A nanobody against integration host factor subunit alpha

The site on integration host factor subunit alpha posed a problem of mixed chemistry: a binder had to cover a largely helical patch of leucines, valines and phenylalanines while accommodating the carboxylates and lysines around it.

The target sequence was: MASLTKADLAENLVETIGLTKKDAKDLVEGFFQVIRESLVDREQVKLSGFGNFEVREKSQRPGRNPKTGEEIPITARTVVTFRPGQKLKAKVENYMQE

The starting nanobody was: QVQLVESGGGLVQAGGSLRLSCAASGFSVSSYVMNWFRRAPGKEREFVAAIYGRRSKTFYTDSVQGRFTISRDHAKNTVSLQMNSLRPEDTAVYYCAALTMDGFPLPFYWGQGTRVTVSA

The two are predicted to dock like this:
């Protein structure tokens, strides 16, 4: 199954607004760079019409060894989550309707 | 509500300079890839310059490299384009643009434009 890549996004910019391949690649890299910097700073990234990225800190909590049943703590960790917006969810659910 | 308002356009003789400004509202210019595009009469829009990131990375289309400088001012929430050594082929309407995902995929928010005319 084919995957959408940053190169594909750059090609879309070349085709739709006439950028050179170099400029399109640089713009796509810049777009993801600003998202990365915001998440590193623990700031929420809200992309209107698409969804929100958040950084969540998960504290240490109780856990269980599935083999022995013994309680062992789950270590603290940092996770990045994505929550799709309503427009995106609707488009994905309705793609077969024409 | 996101808004981009360009200013600073005008008539200038070849070899002269102009400084364009773009005031942004509804978002921080530090959080987006900020761009200048231009449209010459009868032509498609073309990319001019971009600025992004914590270290203010910049890049330019070849025809303006070394003559134009993009910058931003976080306190004023503005992006500027210093245009030096202007040529008649730089005549265009100049647009400020922010690369966002408000449409799909990878759309721009666009300003209304400011006209620059470079006379021979």
């Amino acid at each position: 199954m084919a995957s959408l890549t940053k190169a594909d996004l750059a090609e879309n910019l070349v085709e739709t607004i006439g950028l050179t391949k170099k400029d399109a690649k640089d713009l796509v890299e810049g777009f993801f760079q600003v998202i990365r910097e915001s998440l590193v700073d623990r700031e929420q990234v809200k992309l209107s019409g698409f969804g929100n990225f958040e950084v969540r800190e998960k504290s240490q909590r109780p856990g269980r060894n599935p083999k022995t049943g013994e309680e062992i703590p789950i270590t603290a960790r940092t996770v990045v989550t994505f929550r799709p917006g309503q427009k995106l969810k609707a488009k994905v659910e309705n793609y077969m309707q024409e | 509500q996101v808004q981009l308002v360009e200013s600073g356009g005008g008539l200038v003789q070849a070899g002269g300079s102009l400084r364009l400004s773009c005031a942004a509202s509804g978002f921080s210019v530090s959080s987006y890839v900020m761009n200048w595009f231009r449209r010459a009469p009868g032509k498609e829009r073309e990319f001019v310059a971009a600025i992004y990131g914590r270290r203010s990375k910049t890049f330019y289309t070849d025809s303006v490299q070394g003559r134009f400088t993009i910058s931003r001012d976080h306190a004023k929430n503005t992006v500027s384009l210093q245009m030096n050594s202007l040529r008649p082929e730089d005549t265009a309407v100049y647009y400020c643009a922010a690369l966002t995902m408000d449409g799909f995929p990878l759309p721009f928010y666009w300003g209304q434009g400011t006209r620059v005319t470079v006379s021979a």

Residues are numbered sequentially along each chain, without an antibody numbering scheme. Every structure and every effect on binding came from a computational model, and none was measured.

At the outset, the nanobody's CDR3 laid L99, M101 and L106 against target F31, while framework F37 and F47 covered target L19. CDR2 followed the target helix from D26 to D41. Each mutant was made from and compared with the parent sequence, meaning the best design up to that point.

1. P105→K replaced a CDR3 proline that only grazed target L9 and N12. Predicted affinity rose, and the mutant became the parent sequence. The lysine packed against target N12, while binder D102 gained a salt bridge to target K91 and binder L106 reached target V28. Releasing the proline's backbone constraint may have let the loop settle more closely.

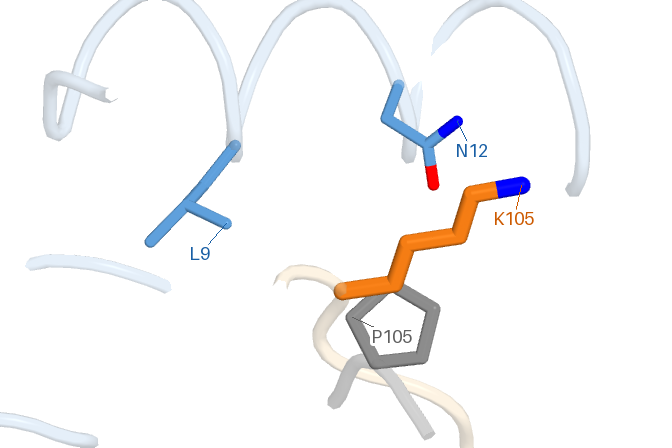
P105→K beside target L9 and N12, with the old side chain gray, the new one orange and target residues blue. Here and below, any dashes link polar atoms that lie close in one sampled model; the discussion ignores those that don't recur across predictions.

2. R54→S removed a CDR2 arginine that made a salt bridge to target D41 and a backbone hydrogen bond to target E37. Predicted affinity was essentially unchanged, and the parent sequence stayed. Serine kept the hydrogen bond without the salt bridge, suggesting that the charge pair contributed little.

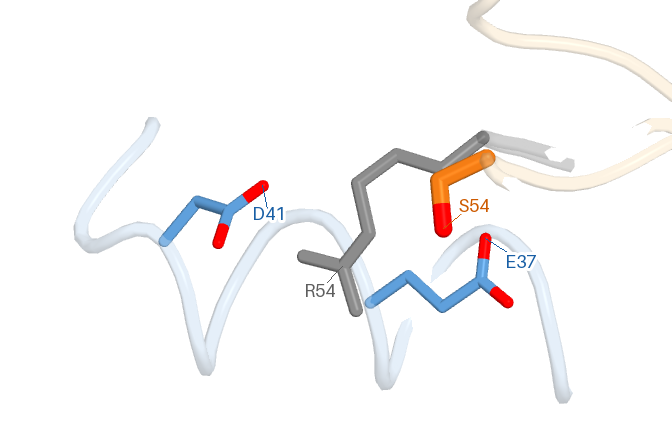
R54→S with target E37 and D41.

3. F104→L changed a CDR3 residue that rested on target L4. The mutant was level with the parent sequence by the score and was not kept. Leucine still met target L4, and binder R54 added a hydrogen bond to the backbone of target E37. An aliphatic side chain apparently served as well as the ring.

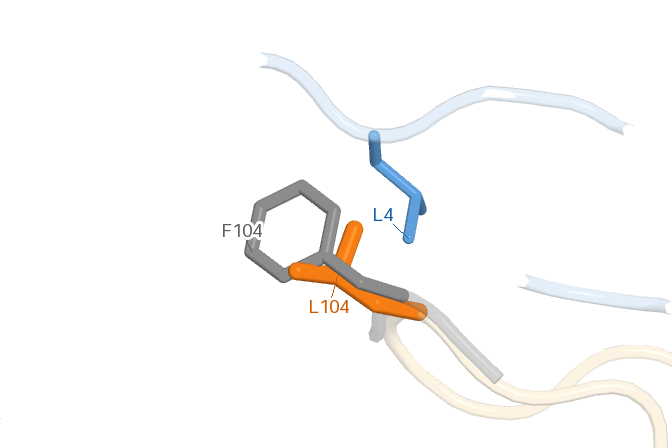
F104→L with target L4.

4. Y32→A truncated a CDR1 tyrosine in marginal contact with target V34 and S48. The mutation was computed to be unfavorable, and the nanobody could no longer be placed reliably. Such light contacts did not explain the loss, which may have involved the shape of the loop.

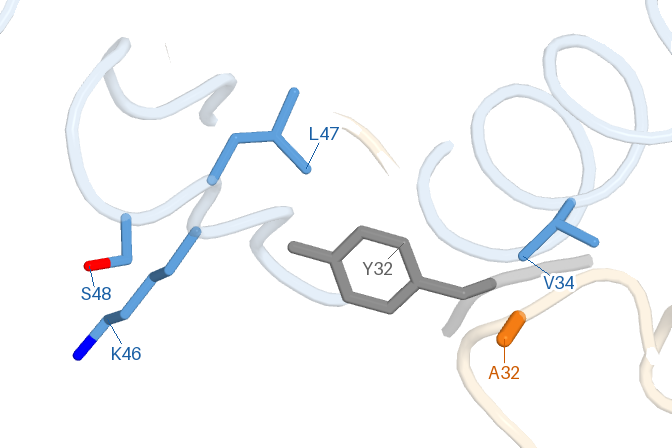
Y32→A with target V34, K46, L47 and S48.

5. R54→S, K57→R and F108→R came together. In CDR2, R54 had engaged target E37 and D41, and K57 had packed against and hydrogen-bonded to target Q33; in CDR3, F108 had covered target I17. Predicted affinity fell sharply, leaving no dependable pose. Since R54→S alone was neutral, suspicion fell on the other mutations or their combination, perhaps especially on placing a charge against an isoleucine.

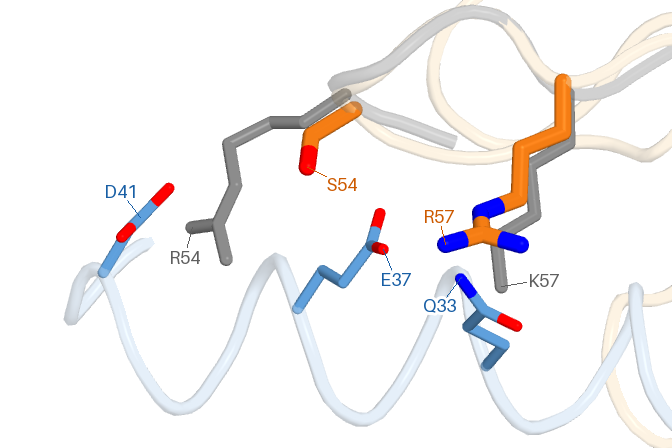
K57→R and R54→S, laid onto the parent's pose, with target Q33, E37 and D41.

6. N35→I in CDR1 was combined with G53→T and K57→Q in CDR2. N35 had brushed target L27, G53 had lain just within reach of target V34 and E37, and K57 had hydrogen-bonded to target Q33. The mutant was far inferior by the score. Its placement was uncertain, and no single mutation could be blamed.

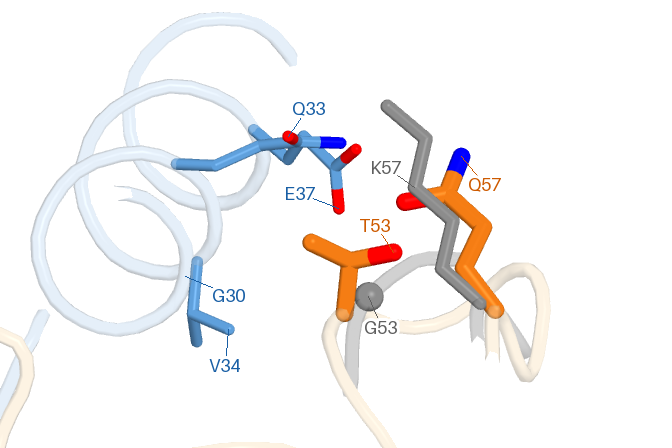
K57→Q and G53→T, laid onto the parent's pose, with target G30, Q33, V34 and E37.

7. G53→Y put a large ring on the glycine that skimmed target V34 and E37. Predicted affinity fell, and no convincing complex emerged. There may have been too little room for a side chain between CDR2 and the target helix.

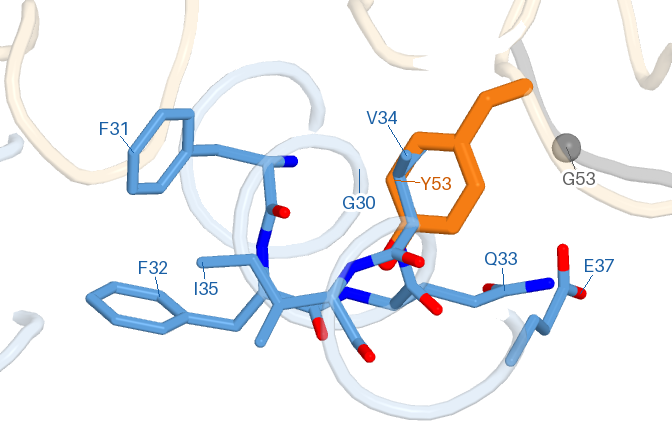
G53→Y, superposed on the parent's pose, with target residues including G30, V34 and E37.

8. R54→G stripped the side chain from the residue that engaged target E37 and D41. This was computed to be unfavorable. As with serine, the backbone hydrogen bond survived and the salt bridge went. Because serine was tolerated, the likelier cost was the flexibility of a second glycine next to binder G53.

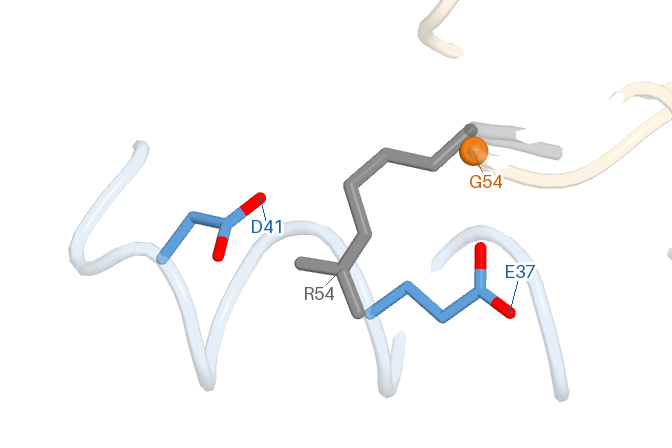
R54→G with target E37 and D41.

9. G53→R introduced a long, cationic side chain where glycine lightly touched target V34 and E37. Predicted affinity fell steeply, and the model found no trustworthy pose. Any attraction to the nearby glutamate was presumably outweighed by crowding or backbone strain.

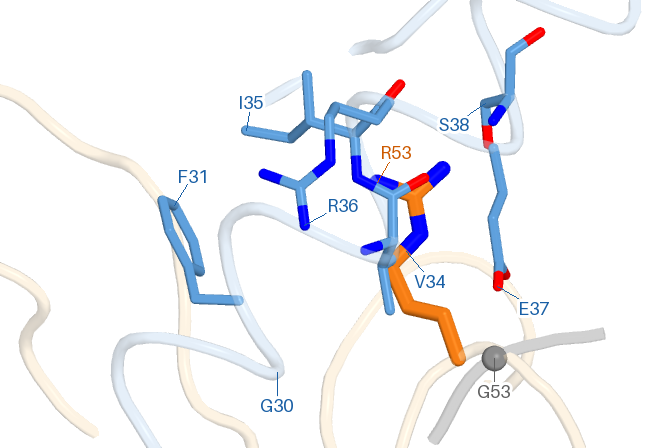
G53→R, superposed on the parent's pose, with target residues including V34, E37 and S38.

10. F59→L shrank a CDR2 side chain lying on target D26 and L27. The mutant was superior by the score and became the parent sequence. Leucine kept the packing on target D26 but gave up L27, so the contacts offered no clear reason for the gain.

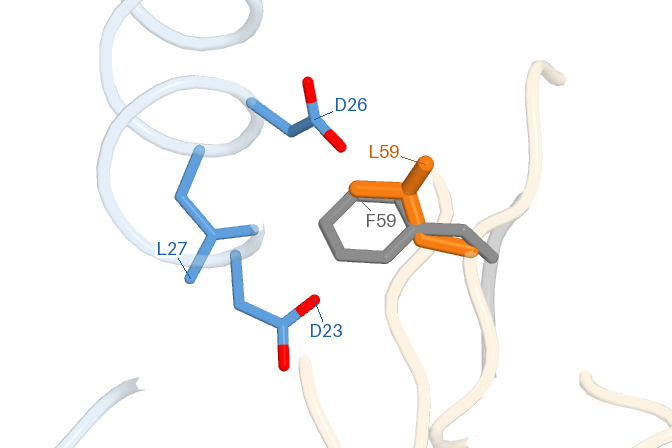
F59→L with target D23, D26 and L27.

11. M101→G removed a CDR3 side chain nestled against target F31 and F50. Predicted affinity fell. Glycine made only glancing contacts, binder D102 lost a salt bridge to target K87, and binder L106 left target V28. The methionine probably both filled a hydrophobic hollow and steadied the loop.

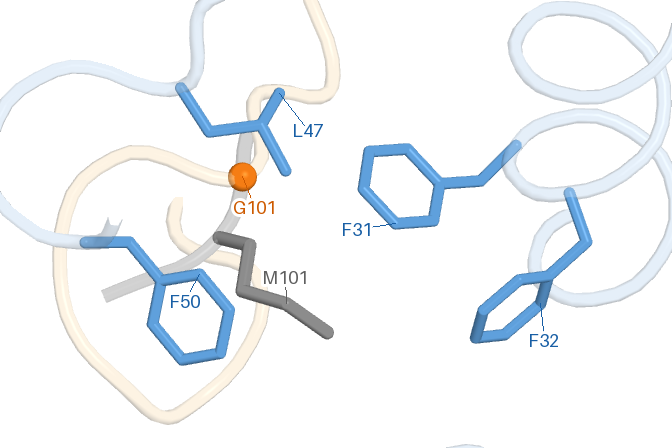
M101→G with target F31, F32, L47 and F50.

12. S28→T and Y32→N in CDR1 accompanied the reversion L59→F. S28 had made no lasting contact, Y32 had grazed target V34 and K46, and L59 had rested on target D26. The set was computed to be unfavorable. T28 stayed clear of the target, N32 brushed target V34, and F59 regained target L27. Undoing the leucine's advantage may have contributed, but the effects could not be separated.

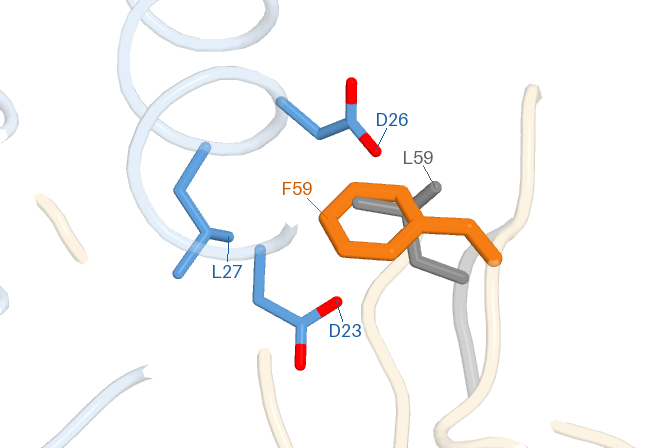
L59→F with target D23, D26 and L27.

13. Y32→N and L59→F were joined by P107→V in CDR3. Y32 had skimmed target V34 and K46, L59 had met target D26, and P107 had no steady partner. Predicted affinity rose, and all three mutations entered the parent sequence. N32 grazed target V34, F59 covered target D23, D26 and L27, and V107 made no persistent contact. Binder M101, D102 and L106 gained packing on target L9, K87 and L13, respectively, while binder V33 lost target F31. The contrast with mutant 12 suggested that V107 helped reshape CDR3, although S28→T was also absent here.

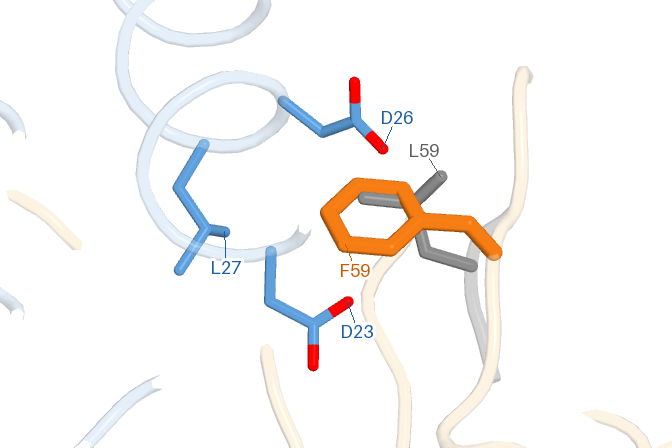
L59→F beside target D23, D26 and L27.

14. F59→E put a carboxylate in place of the ring covering target D23, D26 and L27. Predicted affinity held about steady, and the parent sequence was retained. Glutamate packed on target D26 despite their like charges, and binder V33 recovered target F31. Solvent exposure may have made this position forgiving.

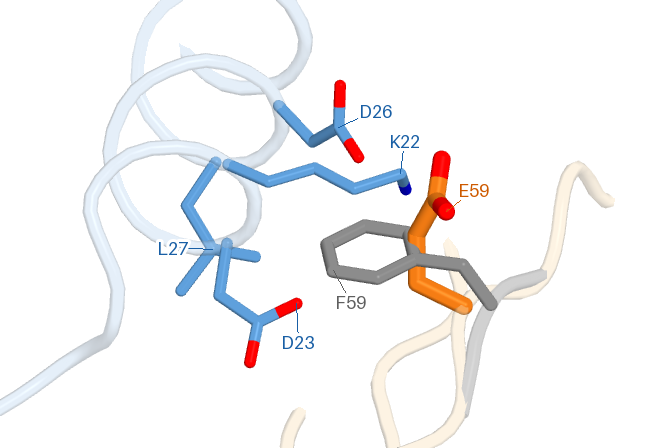
F59→E with target K22, D23, D26 and L27.

15. G53→Y was made in the newer parent sequence, where glycine still grazed target V34 and E37. It was computed to be strongly unfavorable. Tyrosine found no stable contact, binder F47 and Y52 lost target L19 and Q33, respectively, and binder R54 lost its backbone hydrogen bond to target E37. New contacts from binder D102 to target K91 and binder W110 to target I17 did not compensate. The ring seemed to have pushed CDR2 away from the helix.

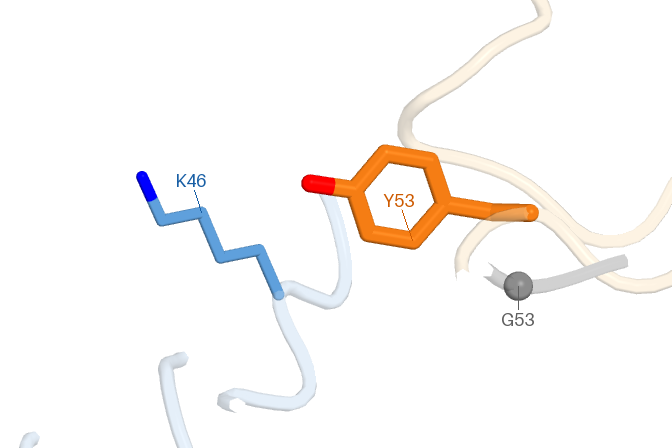
G53→Y with target K46, the parent binder laid onto the mutant's pose.

16. K105→P restored the original proline where lysine packed against target N12. The mutant was far inferior by the score. Proline also met N12, but binder M101, D102 and L106 lost their packing on target L9, K87 and V28, respectively. This supported the idea that position 105 acted through the conformation of CDR3.

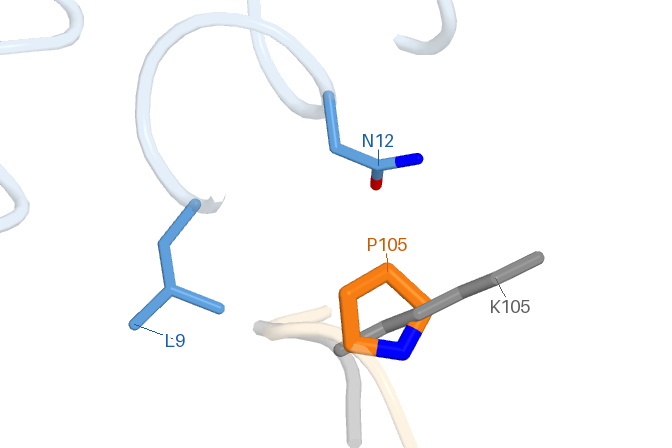
K105→P with target L9 and N12.

17. G53→S, M101→T and L106→P altered CDR2 and CDR3 together. G53 had skimmed target V34 and E37, M101 had contacted target L9, F31 and F50, and L106 had sat among target L9, L13, V28 and F31. Predicted affinity fell greatly, with no reliable pose. Trimming two hydrophobic anchors was a plausible cause, though losing the glycine could also have mattered.

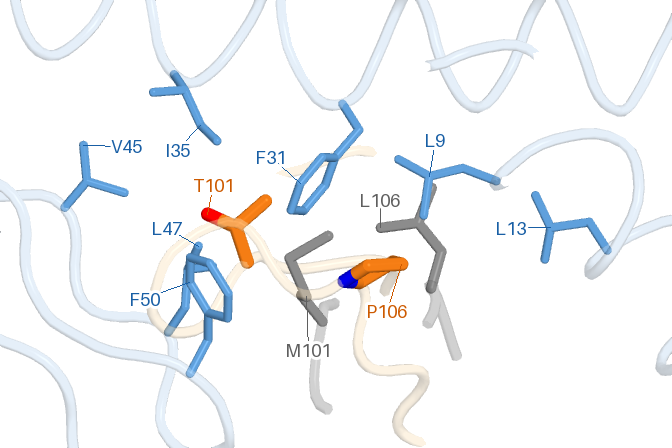
L106→P and M101→T, laid onto the parent's pose, with target residues including L9, L13, F31 and F50.

18. F104→Y added a hydroxyl to the CDR3 ring lying against target L4 and L88. The mutation was computed to be unfavorable. Tyrosine only brushed target L4 and L9, and binder M101 and D102 lost their packing on target L9 and K87, respectively. Since leucine had been tolerated, the polar hydroxyl probably fitted poorly among these target leucines.

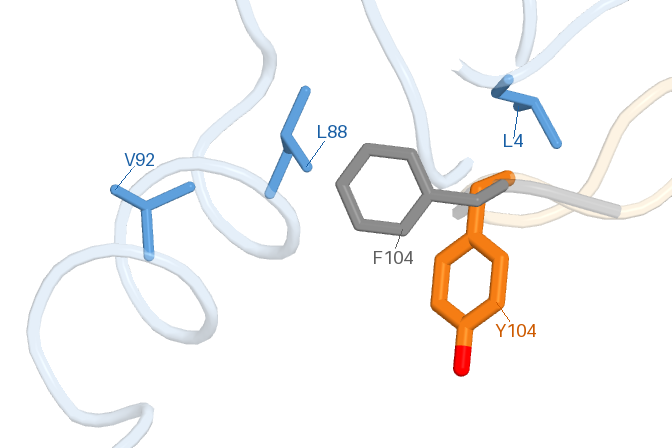
F104→Y with target L4, L88 and V92.

The best design was mutant 13, which differed from the start by Y32→N, P105→K and P107→V. Its predicted affinity was far higher than that of the starting nanobody, and its interface was modelled with confidence.

Its sequence was: QVQLVESGGGLVQAGGSLRLSCAASGFSVSSNVMNWFRRAPGKEREFVAAIYGRRSKTFYTDSVQGRFTISRDHAKNTVSLQMNSLRPEDTAVYYCAALTMDGFKLVFYWGQGTRVTVSA

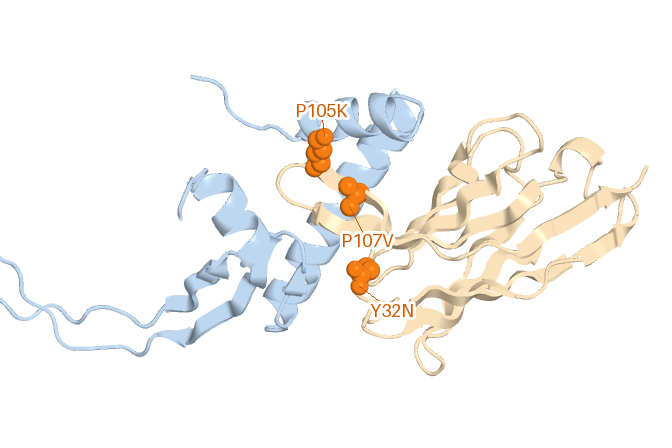
The final complex, with the target pale blue, the binder pale orange and the side chains that differ from the start as orange spheres.

Overall, the predictions favored a binder with a hydrophobic CDR3: L99, M101 and L106 around target F31, F108 on target I17, and phenylalanine or leucine at 104 against target L4. Framework F37 and F47 extended that cover over target L19, and binder D102 paired with target K87. Lysine was clearly preferred to proline at binder position 105, and valine possibly so at 107.

In CDR2, the predictions favored keeping G53, with neighboring Y52 against the target helix and the backbone of arginine or serine at 54 hydrogen-bonded to target E37. Binder position 59 accepted aromatic, aliphatic and acidic side chains. The changes to avoid, by these predictions, were bulk at 53, glycine at 54 or 101, alanine at 32 and tyrosine at 104.